Side-chain swaps in a minibinder against a Methylobacterium DUF4926 protein

The binder covers a patch of strands and adjoining loops on the DUF4926 domain-containing protein from Methylobacterium. This surface mixes nonpolar side chains with acidic groups and an arginine, and the 85-residue minibinder meets it mainly through its first two helices. All structures and binding effects described here are computed, and none is measured.

Target sequence: MVVVRAFTQIPSRPPEQYERVELLRAAETRRGKTVPGGSRGTVVEILGDHEAFMVEFQQPFAALVTVDASNLRHVRE

Starting binder sequence: NELLRRLARYKEAISQIKDERFAQRIFRSSLRNLKRRARKLPNRRLRRRLVRKISDIEREFSRKPLSKKEMISRFEDLIRIAEQQ

Each step makes one or more swaps in the binder and compares the variant with the incumbent, the best design up to that point.

1. In comparison to the starting design, the binder carrying Arg9 to Ala and Arg25 to Ser shows a predicted loss of affinity. Arg9, in helix 1, forms a salt bridge with target Glu45 and a hydrogen bond to the backbone of target Val44. Alanine loses both and rests against the target's Met54 and Leu64. In helix 2, Ser25 only grazes target Glu51, with which the arginine paired. The binder also shifts, and its Glu12 separates from target Arg30. The lost charge pairs are a plausible cause, but neither swap can be singled out.

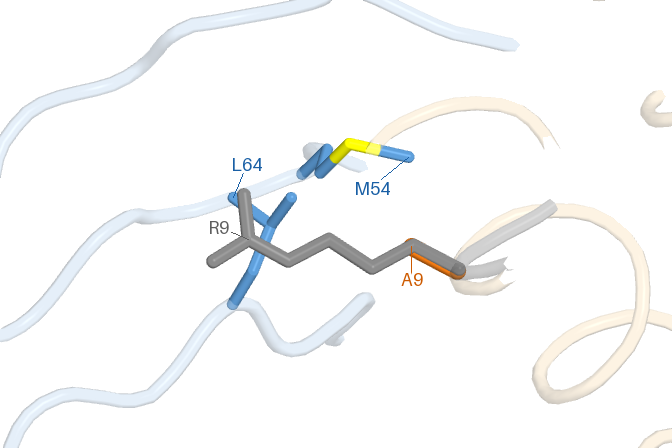
Arg9 to Ala near target Met54 and Leu64, with the old binder laid onto the new pose, the old side chain gray, the new one orange and target residues blue. Dashes in these pictures mark polar contacts in a single prediction; the text goes by what most predictions agree on, which may be fewer bonds.

2. For binding to the target, Arg9 to Tyr is predicted to be roughly neutral, and the incumbent stays. The ring lies against the target's Val44, Glu45, Met54 and Leu64 but makes neither of the arginine's polar bonds. Binder Arg5 takes these over, which, together with the ring's broad packing, may offset the loss.

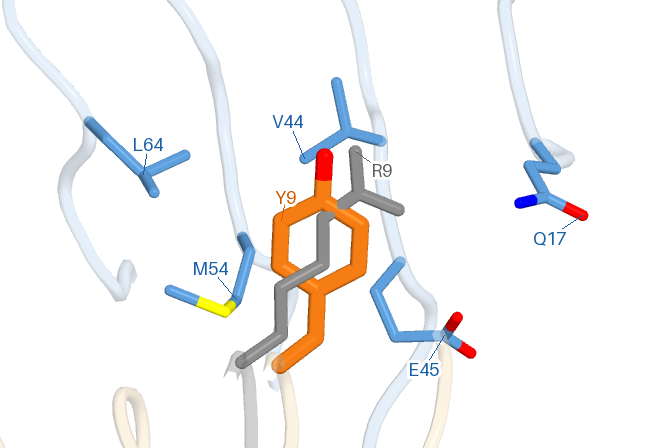
Arg9 to Tyr beside target Val44, Glu45, Met54 and Leu64.

3. With the incumbent as the baseline, Phe22 to Tyr raises predicted affinity and is carried forward. Phenylalanine, in helix 2, simply leans on the target's Glu51 and Ala52. Tyrosine adds a hydroxyl and hydrogen-bonds to the target at Asp68 and the Glu51 backbone, suggesting that this acidic edge suits a polar partner. Nearby, binder Ser30 replaces Ser29 in bonding to the backbone of target Gly48.

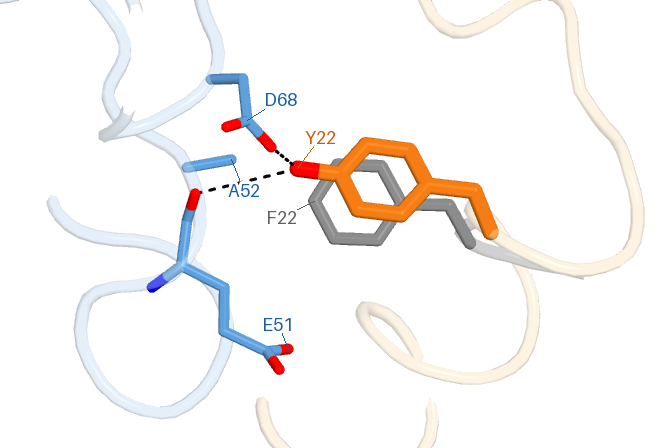
Phe22 to Tyr beside target Glu51, Ala52 and Asp68.

4. The binder is changed by Glu12 to Lys, and a severe impairment of binding is predicted. Glu12, in helix 1, forms a salt bridge with target Arg30 and touches target Met54. The variant cannot be placed reliably on the target, so its contacts are unknown, but lysine would presumably turn the attraction to Arg30 into repulsion.

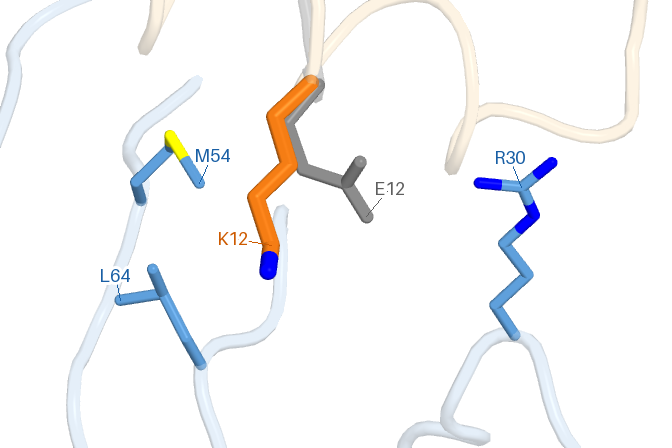
Glu12 to Lys with target Arg30, Met54 and Leu64.

5. Scoring Arg9 to Lys suggests much poorer predicted binding. Lysine keeps the charge and still touches the target's Glu45 and Met54, yet loses the salt bridge and all contact with target Val44. Binder Arg5 pairs with Glu45 but does not bond to the Val44 backbone as it does alongside Tyr9. Charge alone therefore seems insufficient here, although the contacts do not explain why the loss exceeds that of the alanine-bearing variant in step 1.

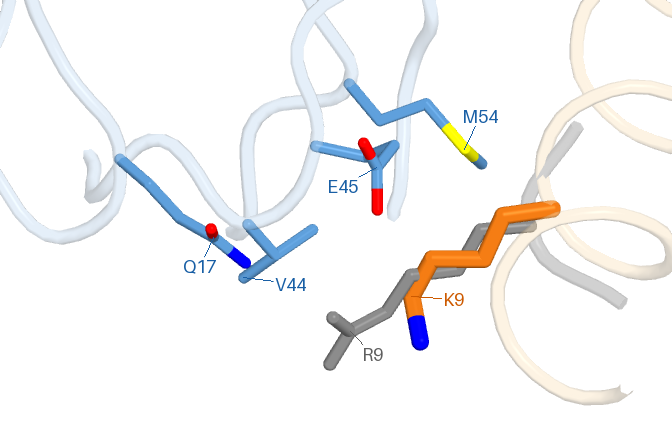
Arg9 to Lys beside target Val44, Glu45 and Met54.

6. The variant with Arg6 to Glu and Ser29 to Ala is predicted to bind far more weakly than the incumbent. Arg6, in helix 1, forms a salt bridge with target Glu45, while Ser29, in helix 2, sits against target Gly48. No dependable binding arrangement emerges. Placing an acid opposite Glu45 is chemically the likelier cause, but the swaps are not tested separately.

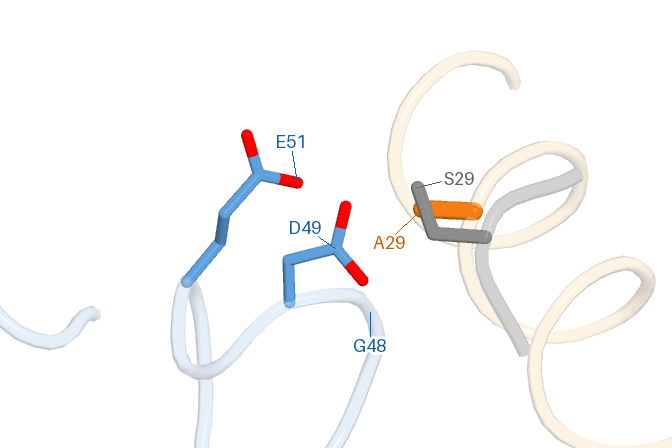
Ser29 to Ala with target Gly48, Asp49 and Glu51.

7. In comparison to the incumbent, the binder carrying Ala13 to Leu shows a large loss of predicted affinity. The alanine's methyl group points from helix 1 toward the target's Leu47 and Thr66. With leucine, the binder's position becomes uncertain. Although a nonpolar residue suits these neighbours, there is probably too little room for a larger one.

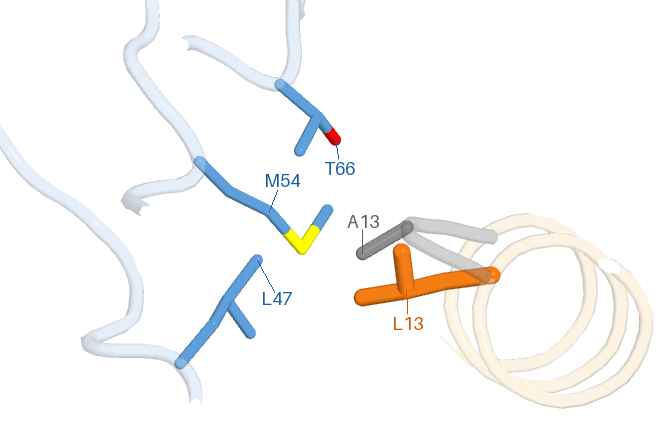
Ala13 to Leu with target Leu47, Met54 and Thr66.

8. Ser30 to Asn is predicted to be beneficial for binding, and it joins Tyr22 in the incumbent. Both the old and new residues hydrogen-bond from helix 2 to the backbone of target Gly48, and elsewhere binder Ala13 loses touch with target Thr66. The longer amide may reach the loop more comfortably, but the contacts themselves do not explain the gain.

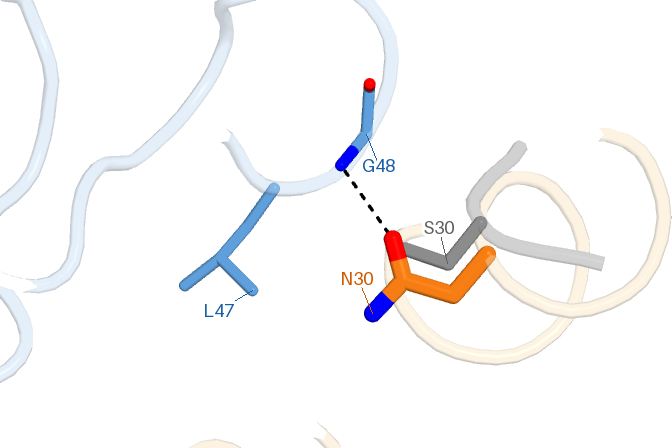
Ser30 to Asn beside target Leu47 and Gly48.

9. Against the incumbent, Arg6 to Tyr together with Arg32 to Leu sharply lowers predicted affinity. The modelled complex is too uncertain to read. Arg32, in helix 2, has no lasting contact with the target, whereas Arg6 pairs with target Glu45 in a salt bridge that tyrosine cannot form. This points toward position 6, though an indirect effect of Leu32 remains possible.

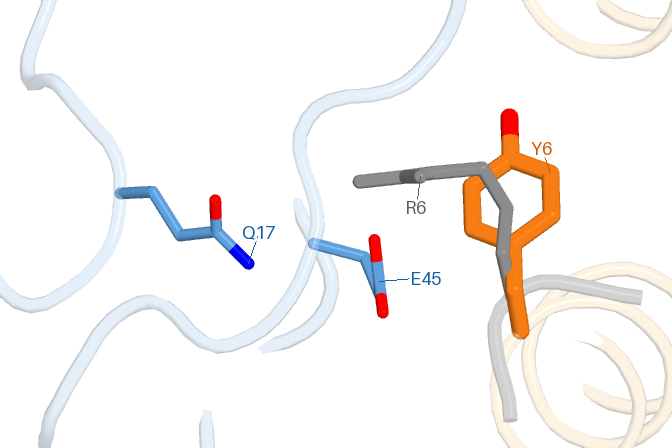
Arg6 to Tyr with target Gln17 and Glu45.

10. The binder is changed by Tyr10 to Leu and Glu12 to Lys, and the computed result is a severe impairment of binding. Tyr10, in helix 1, lies across the target's Glu45 and Leu47, and Glu12 pairs with target Arg30. The variant has no trustworthy placement. Since Lys12 alone has this effect in step 4, little can be learned about Leu10.

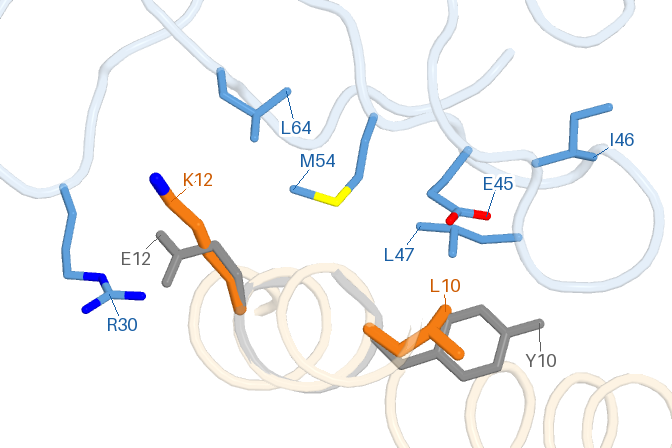
Tyr10 to Leu and Glu12 to Lys with target Arg30, Glu45, Leu47 and Met54.

11. Scoring Glu12 to Asp points to much poorer predicted binding. Aspartate keeps the negative charge and the contact with target Met54, but the salt bridge to target Arg30 disappears. A hydrogen bond from binder Ser15 to that arginine evidently does not compensate. Aspartate is one methylene shorter, so this and the lysine result suggest that position 12 needs both charge and reach.

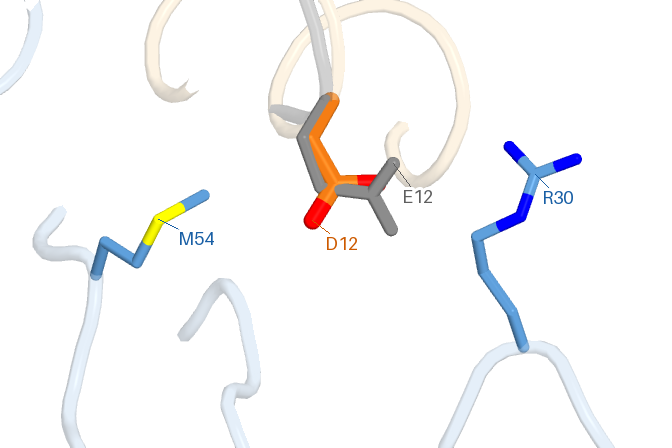
Glu12 to Asp beside target Arg30 and Met54.

12. With Arg6 to Trp and Asn33 to Val, predicted binding falls far short of the incumbent's. Tryptophan cannot replace the salt bridge to target Glu45, and valine lacks the amide with which Asn33, in helix 2, can bond to the backbone of target Gly48. No convincing complex is obtained, and either loss could be responsible.

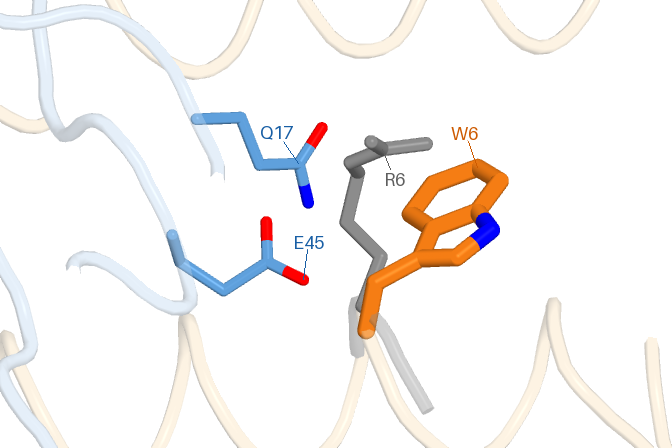
Arg6 to Trp with target Gln17 and Glu45.

13. Relative to the incumbent, the binder carrying Ala13 to Thr shows a steep drop in predicted affinity. Alanine sits against target Leu47, while the variant has no reliable position on the target. Threonine is only modestly larger, but it is branched, polar and less favorable in a helix. Together with the leucine result, this suggests a very tight space.

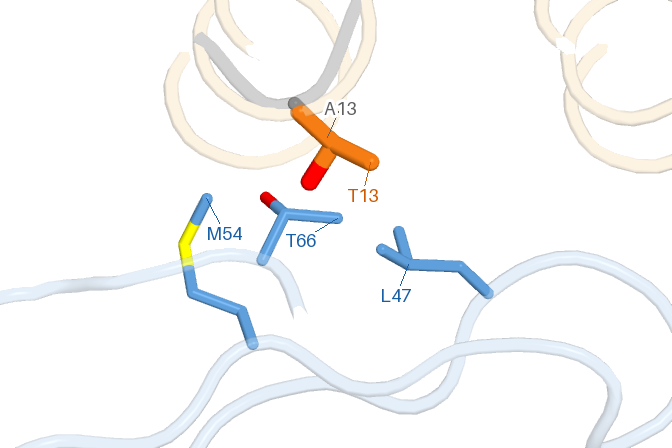
Ala13 to Thr, with the variant laid onto the earlier design's pose, near target Leu47, Met54 and Thr66.

14. The pairing of Ala13 to Phe with Arg25 to Gln is predicted to be strongly detrimental to binding. A ring replaces the methyl group facing target Leu47, and a neutral amide replaces the charge paired with target Glu51. The new contacts cannot be established. Crowding at position 13 would fit the earlier swaps there, but the contribution of Gln25 is unresolved.

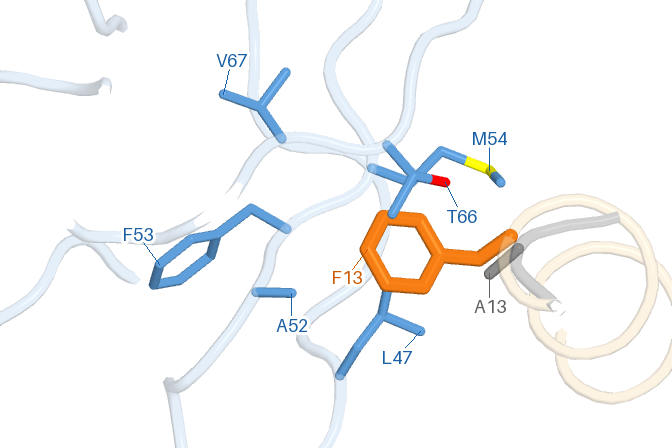
Ala13 to Phe, with the variant laid onto the earlier design's pose, near target Leu47, Ala52, Met54 and Thr66.

15. Taking the incumbent as the baseline, Tyr10 to Gln greatly lowers predicted affinity. Tyrosine covers the target's Glu45 and Leu47, whereas glutamine scarcely reaches them. New contacts from binder Ala13 to target Thr66 and binder Ser15 to target Arg30 do not make up the difference. The broad ring probably provides packing that a slimmer, polar chain cannot.

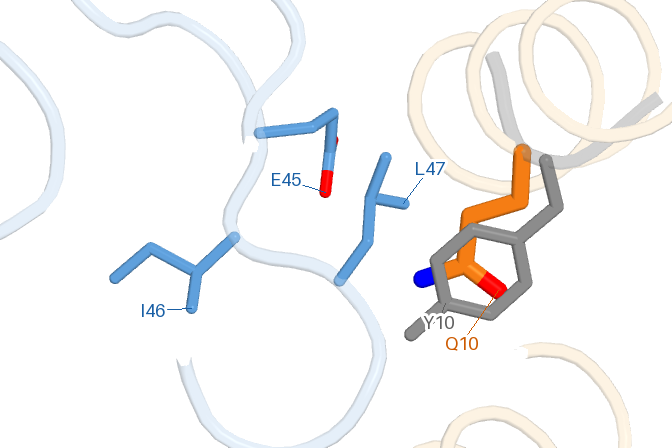
Tyr10 to Gln beside target Glu45, Ile46 and Leu47.

16. The binder is changed by Asn30 to Met, and predicted binding is impaired. Methionine trades the hydrogen bond to the backbone of target Gly48 for nonpolar contact with target Leu47. Binder Arg9 and Tyr22 also lose their bonds to the target backbone, and binder Ala13 trades target Leu47 for Met54. Position 30 seems better served by a compact hydrogen-bonding residue.

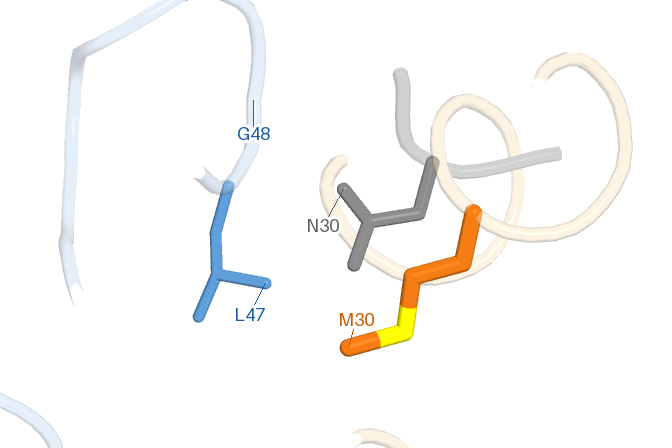
Asn30 to Met beside target Leu47 and Gly48.

17. Scoring Arg9 to Tyr together with Tyr22 to Gln suggests better predicted binding, and both swaps are kept. Tyr9 gives up the arginine's polar bonds and rests on the target's Val44, Glu45 and Leu64, while binder Arg5 takes over the Val44 backbone bond. Gln22 hydrogen-bonds to the target's Glu51 and Asp68, where tyrosine reached Asp68 and the Glu51 backbone. A flexible amide may suit these acids well. However, Gln22 is never tested alone, and the neutral result for Tyr9 comes from an earlier incumbent, so the gain belongs to the pair.

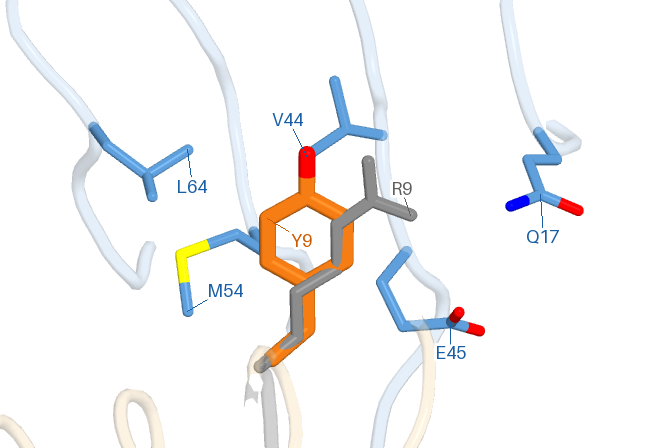
Arg9 to Tyr beside target Val44, Glu45, Met54 and Leu64.

The best design overall carries Tyr9, Gln22 and Asn30. It is predicted to bind far better than the starting design, and its interface is modelled with confidence.

Final binder sequence: NELLRRLAYYKEAISQIKDERQAQRIFRSNLRNLKRRARKLPNRRLRRRLVRKISDIEREFSRKPLSKKEMISRFEDLIRIAEQQ

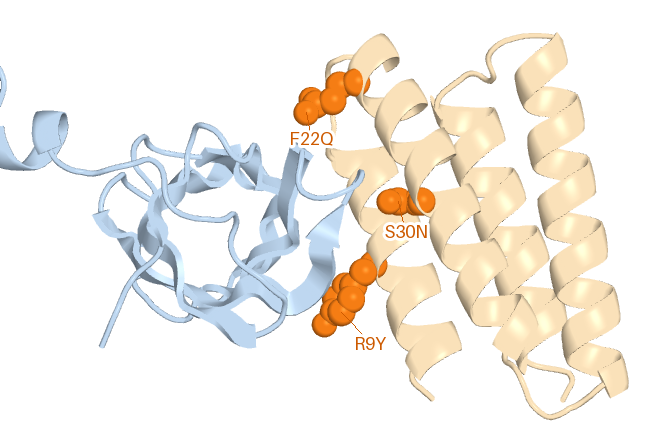
The final complex, with the target pale blue, the binder pale orange and the side chains that differ from the start as orange spheres.

On helix 1 of the binder, the predictions favor a full-length glutamate at position 12 to reach target Arg30, alanine at 13 against target Leu47, and tyrosine at 10 across Leu47 and Glu45. Position 9 accepts arginine or tyrosine, with binder Arg5 bonding to the backbone of target Val44 in the latter case. Arg6 appears worth keeping opposite target Glu45, although it is only ever swapped alongside another residue. Binder Gln16 bonds to the target's Leu64 and Thr66, and Ile17 rests on Thr66, but neither is varied.

On helix 2, the predictions favor hydrogen-bond donors: glutamine or tyrosine at 22 for the target's Glu51 and Asp68, and asparagine at 30 for the backbone of target Gly48. Binder Arg25 pairs with target Glu51, though its role is not isolated. The predictions argue against enlarging Ala13, shortening Glu12 or reversing its charge, and placing lysine at 9, glutamine at 10 or methionine at 30.